The starting design was a 71-residue minibinder that rested its fourth helix and the preceding loop against the target, a YchJ-like middle NTF2-like domain-containing protein from Paraglaciecola.

Target sequence: MNVHLCFCGSERQFAQCCQPYLQGLSTPSTPEQLMRARYSAYASGHFQFVLDTYTQSQRQTLTLDHLIQSDRETQWLRLEVIDALVDPISSTGQVEFIAYYRFNNETYKMHERSTFYLEDNLWRYDSGTLFEDCGIYRPKRNDICFCGSGKKYKKCCIT

Starting design: MKLSAREKVKIFAERNKAFSEAAAEDLAREIDENPDEDLEDIVKRIFKKYYGKGGTLGQLMMRKLVHYLNE

The predicted pose of the binder on its target:
Amino acid sequence: MNVHLCFCGSERQFAQCCQPYLQGLSTPSTPEQLMRARYSAYASGHFQFVLDTYTQSQRQTLTLDHLIQSDRETQWLRLEVIDALVDPISSTGQVEFIAYYRFNNETYKMHERSTFYLEDNLWRYDSGTLFEDCGIYRPKRNDICFCGSGKKYKKCCIT
Amino acid sequence: MKLSAREKVKIFAERNKAFSEAAAEDLAREIDENPDEDLEDIVKRIFKKYYGKGGTLGQLMMRKLVHYLNE
Repeated sequence: MNVHLCFCGSERQFAQCCQPYLQGLSTPSTPEQLMRARYSAYASGHFQFVLDTYTQSQRQTLTLDHLIQSDRETQWLRLEVIDALVDPISSTGQVEFIAYYRFNNETYKMHERSTFYLEDNLWRYDSGTLFEDCGIYRPKRNDICFCGSGKKYKKCCIT
Repeated sequence: MKLSAREKVKIFAERNKAFSEAAAEDLAREIDENPDEDLEDIVKRIFKKYYGKGGTLGQLMMRKLVHYLNE
């Protein structure tokens, strides 16, 4: 069995992190767990999981094809979870993350604060607000590489 | 013959069903009315209006549209 670290950047094995959620064997119990699972779903092509985990109101206007087409030609590189909050009184959650992806030979930074609600005791993704620092991401040659390797960019993902 | 921005917007909407006809028409009008404005800024404005809470899906669709308009 090949050992694969989870797409979500938790540094746990995929089989011990997001894979059970994507397979329907377990259910995320926090907004952060759901967010990490949705990222892993995008990165691995599990778009039915992405669709099924939207809030009911958002699902009314989405199709599986919308998700597949939006992700076409996108290569997900890294996820970093910045913060995660749950308000137990209102049963709402917020997760702030940065994701890096490649599209058309450019690297992009997506920085989002995502909103989650409980529906029938299951966490659901509703919406996200993007930060102003989204866009083309061109690290300097001597910066630590965004992929998480610990190498300088010039010795890692620059080529 | 090179396609106009309006033609490209129409084609993009046909290929990307999540991009509504209303958003496409508004985008095309804004491009025609603002010939000196950067295309990415116009697209961002339209996407905020129609997909401001769209998060990941909205961002990915916007990126693809800006790329296509600049081909």

In the binder's loop, Lys53 and Gly55 made backbone hydrogen bonds with target strand residue Gly128. Along the helix, Thr56 and Leu60 lay against target Trp76 and Met110, while Arg63, Lys64 and His67 gathered around target Phe103. All structures and binding outcomes here were computed, not measured. Each binder mutant was compared with the template, the best design up to that point.

The mutation p.Arg63Ala shortened a side chain that lay against target Phe103 and Tyr108. Predicted binding was weaker. Alanine reached only Tyr108, and binder Gly55 lost its backbone bond, suggesting that this aromatic patch needs a larger partner.

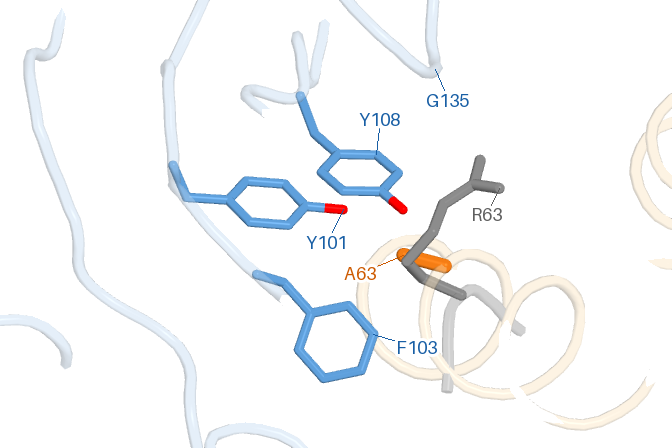
Binder p.Arg63Ala (old side chain gray, new orange) beside target Tyr101, Phe103 and Tyr108 (blue). These views use one predicted model apiece and draw its polar contacts as dashes; some don't hold up in repeat predictions, and the text doesn't count them.

In the same helix, p.Leu57Met replaced a leucine touching target Leu67. Predicted binding stayed about the same. Methionine also reached target Leu62, His66 and Ser70, but binder Gly55 and Thr56 lost hydrogen bonds, perhaps cancelling the gain.

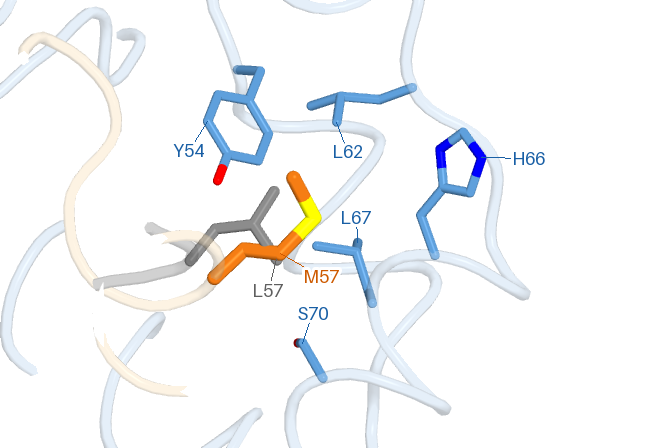
Binder p.Leu57Met among target Leu62, His66, Leu67 and Ser70.

The mutation p.Ala28Ile enlarged a second-helix residue with no lasting target contact. Predicted binding was stronger, and this became the template. Isoleucine also stayed off the target, although binder Leu57 now met target Leu62. Better packing within the binder is possible, but the contacts do not establish a cause.

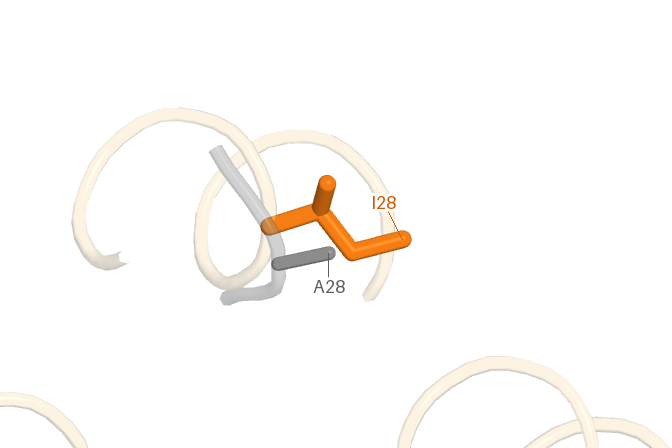
Binder p.Ala28Ile, with no target residue close enough to draw.

With p.Leu57Tyr, an aromatic ring replaced the leucine against target Leu62 and Leu67. This weakened predicted binding. Tyrosine traded Leu67 for target His66 and Ser70, while binder Gly55 and Thr56 lost hydrogen bonds. Methionine had been tolerated despite similar losses, so the rigid ring may simply have fitted less well.

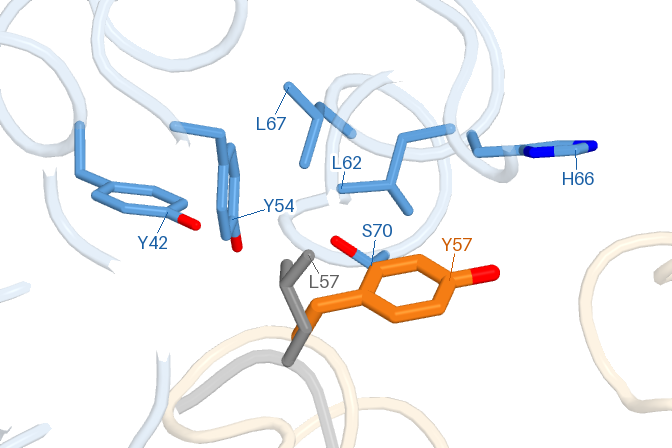
Binder p.Leu57Tyr near target Leu62, His66, Leu67 and Ser70.

One mutant combined p.Met61Ile, p.Arg63Leu and p.Lys64Met in the fourth helix. Met61 had no regular partner, Arg63 touched target Phe103 and Tyr108, and Lys64 hydrogen-bonded to the backbone of target Ser70 and Arg72. Predicted binding was far weaker, and the binder could not be placed reliably. Methionine cannot reproduce lysine's bonds, though its share of the loss is unknown.

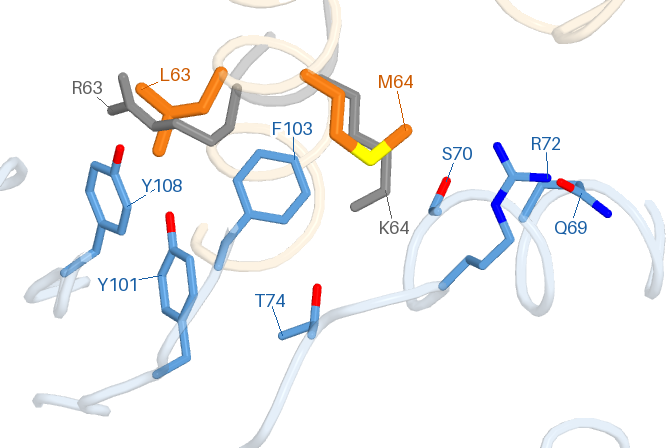
Binder p.Lys64Met and p.Arg63Leu, overlaid on the template's pose, near target Ser70, Arg72, Phe103 and Tyr108.

In the third helix, p.Lys44Arg exchanged a residue that did not consistently reach the target. Predicted binding was essentially unchanged. Arginine kept the positive charge and only grazed target Cys134 and Gly135, probably too lightly to matter.

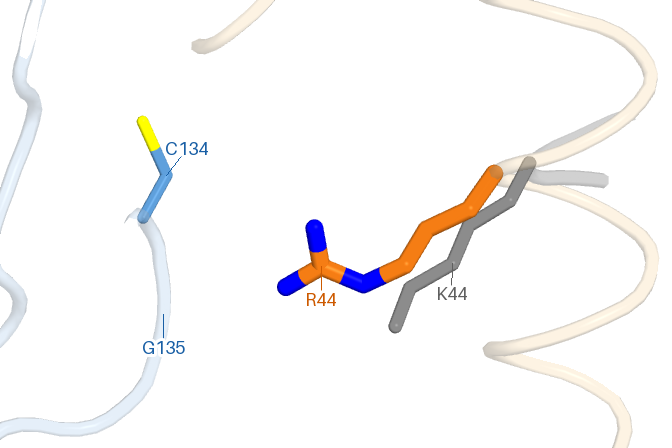
Binder p.Lys44Arg near target Cys134 and Gly135.

The mutation p.Gln59His altered a fourth-helix residue lying on target Met110 and Leu130. Stronger predicted binding made this the new template. Histidine kept both contacts and added packing and a hydrogen bond with target Tyr101, while binder Arg63 gained a bond to target Thr74. A compact, polar ring plausibly suits this hydrophobic patch edged by a hydroxyl group.

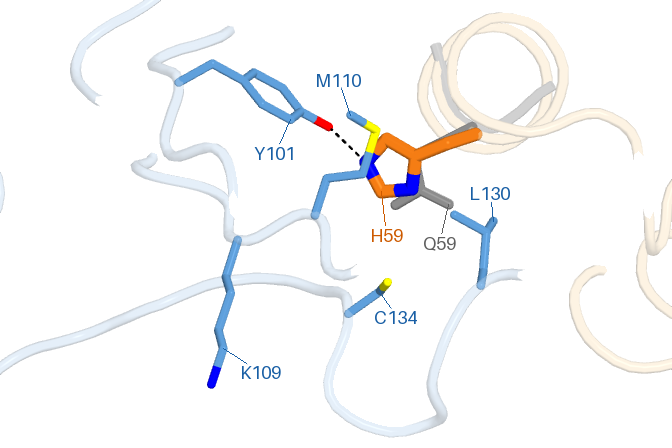
Binder p.Gln59His beside target Tyr101, Met110 and Leu130.

Next, p.Lys44Leu, p.Thr56Met and p.Lys64Tyr came together. Lys44 lacked a steady partner, Thr56 sat among target Tyr42, Trp76 and Met110 while bonding to target Glu112, and Lys64 bonded to the backbone of target Gln69 and Ser70. Predicted binding became much weaker. Leu44 stayed clear, Met56 reached target Phe97 but lost the side-chain bond to Glu112, and Tyr64 touched only target Phe103. The missing hydrogen bonds may have outweighed the added packing.

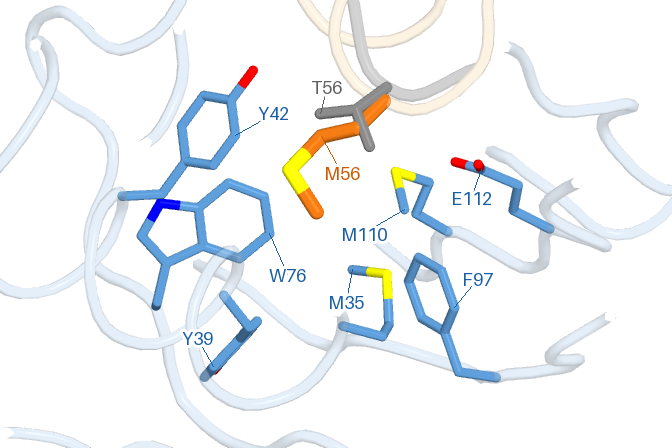
Binder p.Thr56Met among target Tyr42, Trp76, Phe97, Met110 and Glu112.

The mutation p.Ser20Thr added a methyl group to a loop residue outside the interface. It made no appreciable difference to predicted binding, presumably because threonine found no target partner either.

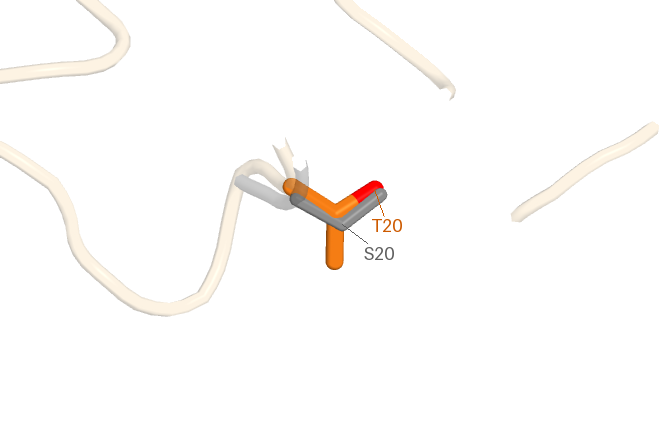
Binder p.Ser20Thr, with no target residue within drawing range.

In that loop, p.Lys17Glu reversed the charge of another residue without stable target contacts. Predicted binding held level, so the template kept lysine. Glutamate hydrogen-bonded to target His66, but such a bond may gain little over bonding to water.

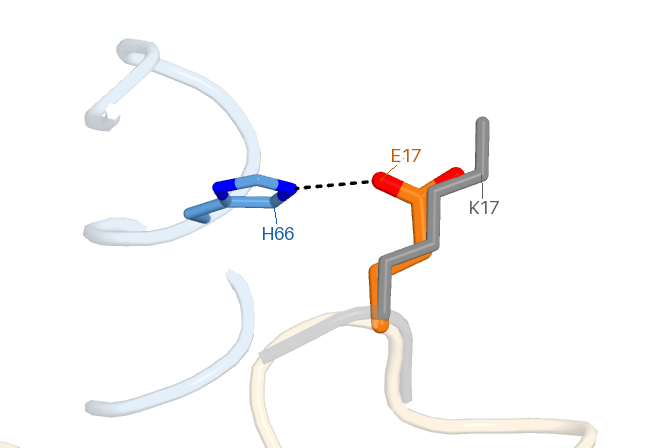
Binder p.Lys17Glu next to target His66.

Another mutant carried p.Leu57Phe, p.Leu60Ala and p.Lys64Arg. Leu57 had touched target Leu67, Leu60 had covered target Ser70 and Trp76, and Lys64 had bonded to the backbone of target Gln69 and Ser70. The result was far weaker predicted binding, with no dependable model of the complex. Alanine may have left a gap over Trp76, but the mutations were not tested separately.

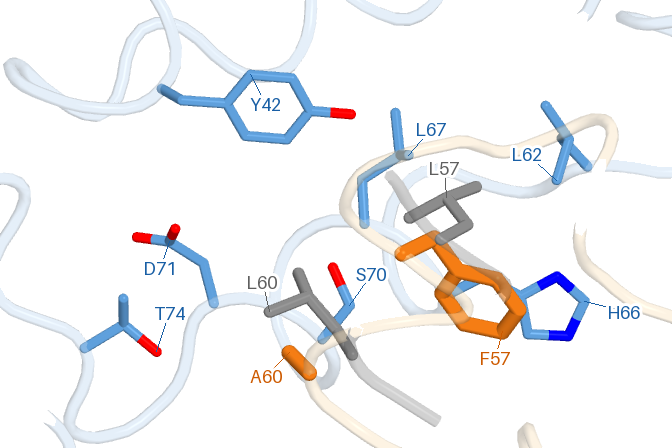
Binder p.Leu57Phe and p.Leu60Ala near target Leu62, Leu67, Ser70 and Thr74.

The mutation p.Lys53Leu changed a loop residue whose backbone paired with target Gly128. Predicted binding weakened sharply. Leucine leaned on target Thr129 and the backbone bond disappeared, suggesting that the new side chain had disturbed the loop's alignment with the strand.

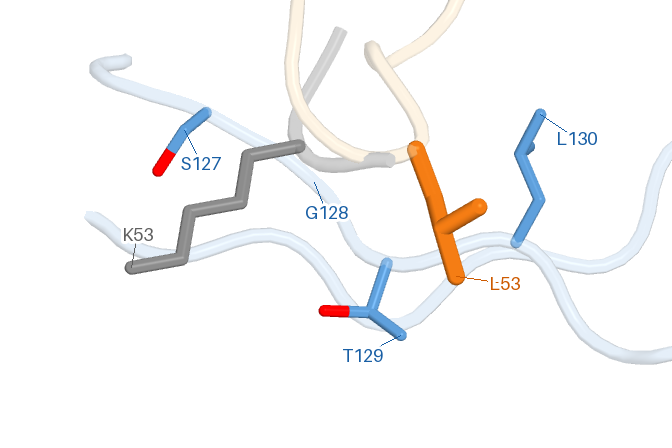
Binder p.Lys53Leu alongside target Ser127, Gly128 and Thr129.

Then p.Lys17Glu was combined with p.Gly54Ala and p.Arg63Phe. Lys17 had been free, the Gly54 backbone had bonded to target Gly128, and Arg63 had bonded to target Thr74 while touching target Tyr101, Phe103 and Tyr108. Predicted binding was far stronger, and all three mutations entered the template.

Glu17 met target Gln69 through packing and a backbone bond, despite the nearby negative charge of target Asp65. Ala54 only brushed target Tyr125 and Gly128. Phe63 settled against target Tyr108, Cys134 and Gly135, and binder Lys64 gained bonds to target Arg72 and Thr74. Aromatic packing is an attractive explanation, since p.Lys17Glu alone had been neutral, but Ala54 or the combination could also be responsible.

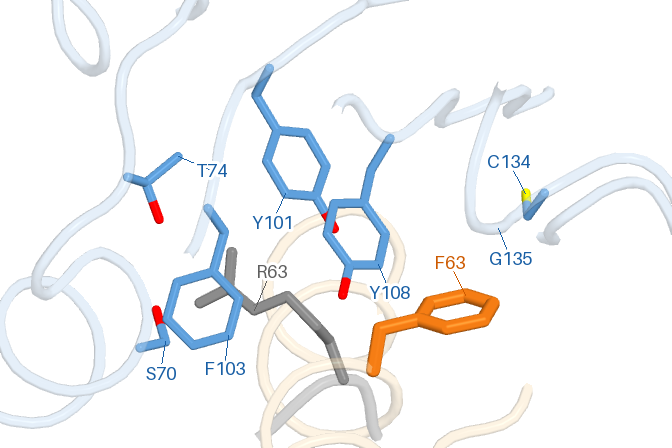
Binder p.Arg63Phe among target Tyr101, Phe103, Tyr108, Cys134 and Gly135.

The mutation p.His59Arg replaced the ring that bonded to target Tyr101 and touched target Met110, Leu130 and Cys134. Predicted binding was much weaker, and the binder's placement became uncertain. A long, charged side chain was probably hard to accommodate on this largely nonpolar surface.

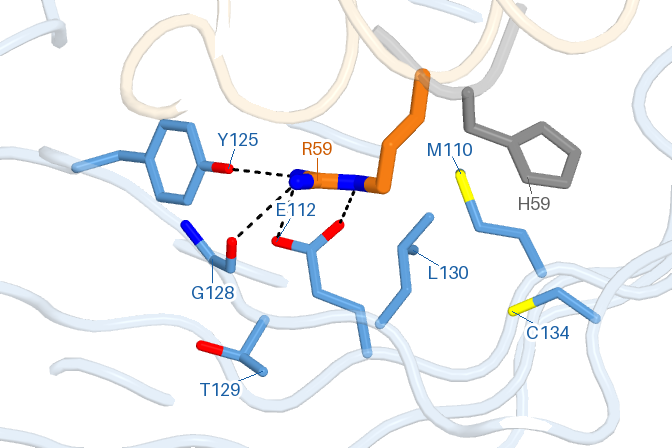
Binder p.His59Arg near target Met110, Glu112, Leu130 and Cys134.

Together, p.Glu17Gln, p.His59Ile and p.Phe63Ser changed residues facing target Gln69, Tyr101 and Tyr108, respectively. Far weaker predicted binding followed. Gln17 left the target, Ile59 kept hydrophobic contacts but lost Tyr101, and Ser63 bonded to Tyr101 while giving up target Cys134 and Gly135. Removing both rings may have cost more than new polar contacts repaid, including a salt bridge from binder Lys48 to target Glu132.

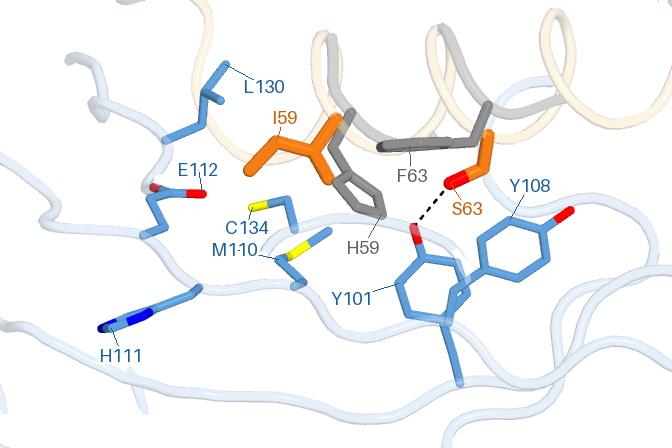
Binder p.His59Ile and p.Phe63Ser beside target Tyr101, Tyr108, Met110 and Leu130.

With p.Lys53Tyr, a ring entered the loop position paired with target Gly128. Predicted binding was weaker. The backbone bond survived, which may be why the loss was milder than with leucine, but the contacts do not explain the preference for lysine.

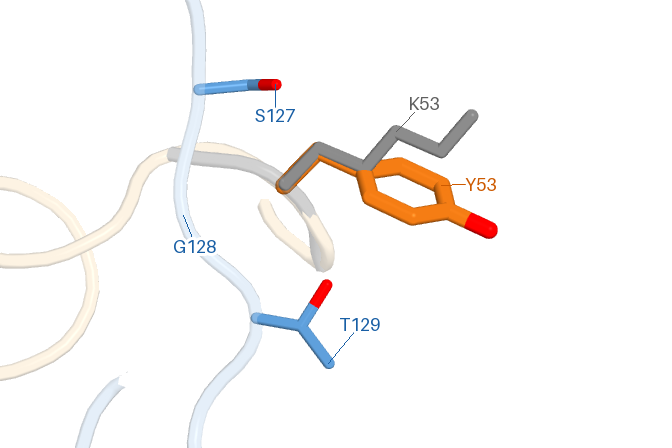
Binder p.Lys53Tyr alongside target Ser127, Gly128 and Thr129.

A further mutant joined p.Gly52His, p.Lys64Tyr and p.His67Leu. Loop residue Gly52 had skimmed target Gly128 and Thr129, Lys64 had bonded to target Ser70, Arg72 and Thr74, and His67 to target Asn104. Predicted binding weakened greatly. His52 remained peripheral, and Tyr64 and binder Leu67 still touched target Phe103 but made none of those hydrogen bonds. Their absence likely contributed, as may the separation of binder Glu17 from target Gln69.

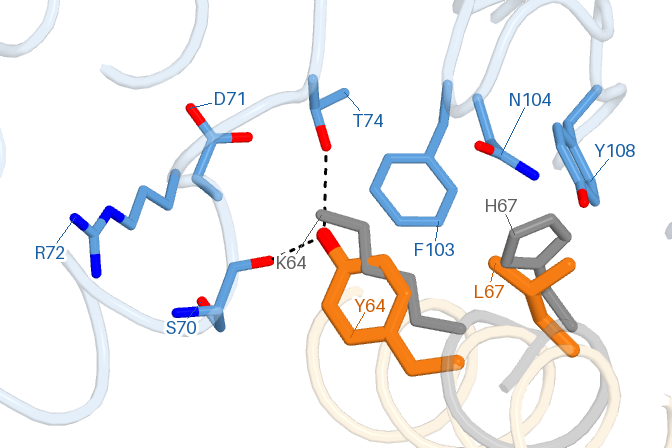
Binder p.Lys64Tyr and p.His67Leu near target Ser70, Arg72, Thr74, Phe103 and Asn104.

The mutations p.Arg15Asn, p.His59Phe and p.Phe63Trp were made together. First-helix Arg15 had grazed target Gln69 and Arg72, His59 had bonded to target Tyr101, and Phe63 had covered target Tyr108, Cys134 and Gly135. Predicted binding came out weaker. Asn15 only brushed Gln69, Phe59 preserved the packing without the hydrogen bond, and Trp63 swapped Cys134 for target Ile136. Ring polarity and size may therefore both matter.

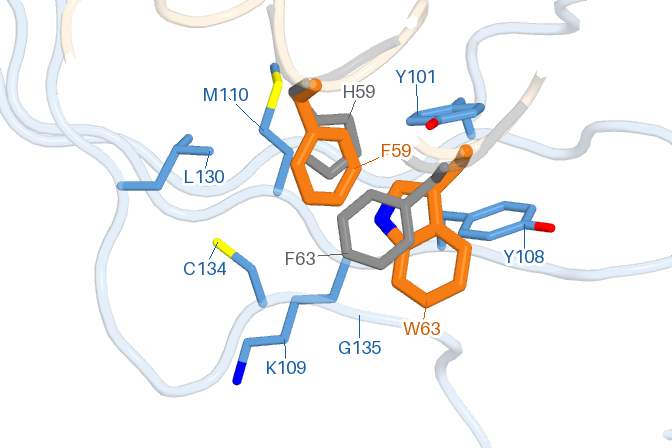
Binder p.His59Phe and p.Phe63Trp among target Tyr101, Tyr108, Met110 and Cys134.

The mutation p.Met61Asn made a fourth-helix residue polar where it had lightly touched target Ser70. The mutant showed weaker predicted binding. Asparagine hydrogen-bonded to Ser70, but binder Glu17 lost its hold on target Gln69. Asparagine is a poor helix former and may have unsettled the binder's own packing.

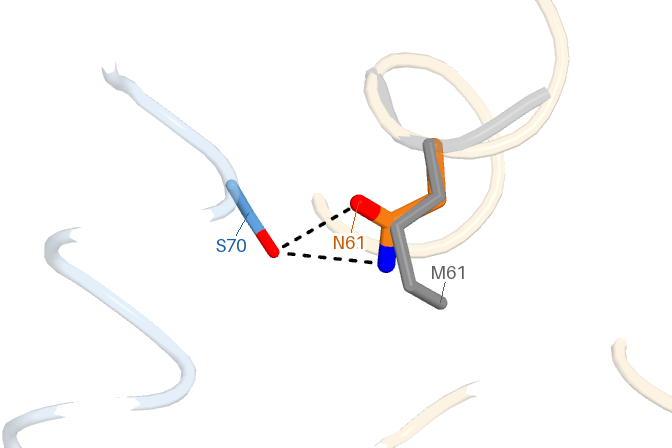
Binder p.Met61Asn next to target Ser70.

The best design overall carried p.Lys17Glu, p.Ala28Ile, p.Gly54Ala, p.Gln59His and p.Arg63Phe. Its interface was modelled with confidence, and its predicted binding was far stronger than the starting design's.

Final design: MKLSAREKVKIFAERNEAFSEAAAEDLIREIDENPDEDLEDIVKRIFKKYYGKAGTLGHLMMFKLVHYLNE

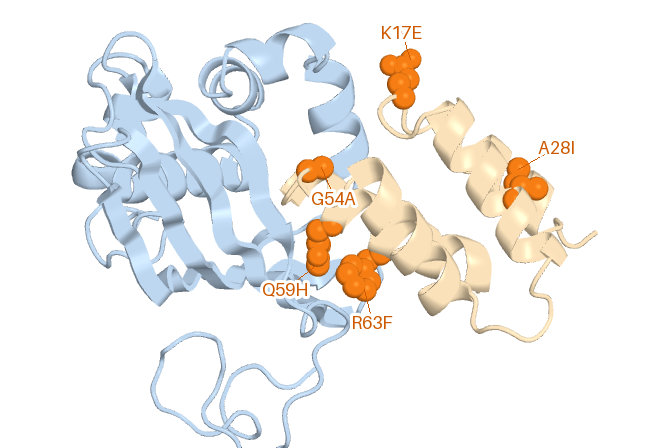
The final complex, with the target pale blue, the binder pale orange and the side chains changed from the start as orange spheres.

Against this target, the predictions favor a binder loop whose backbone pairs with target Gly128, followed by a helix that combines packing with hydrogen bonds. That helix needs a small hydroxyl-bearing residue, Thr56, for target Glu112, a polar ring, His59, for target Tyr101, and aliphatic Leu60 over target Trp76. Farther along, aromatic Phe63 suits target Tyr108, while Lys64 supplies hydrogen bonds to target Ser70, Arg72 and Thr74, and His67 to target Asn104. The evidence for binder positions 56, 60, 64 and 67, and for Phe63 with Glu17 and Ala54, came from combined mutations. Away from the interface, isoleucine was favored over alanine at binder position 28.

The predictions argue against leucine or tyrosine at binder position 53, tyrosine at 57, arginine at 59, asparagine at 61 and alanine at 63, and against trading the helix's hydrogen bonds for hydrophobic bulk.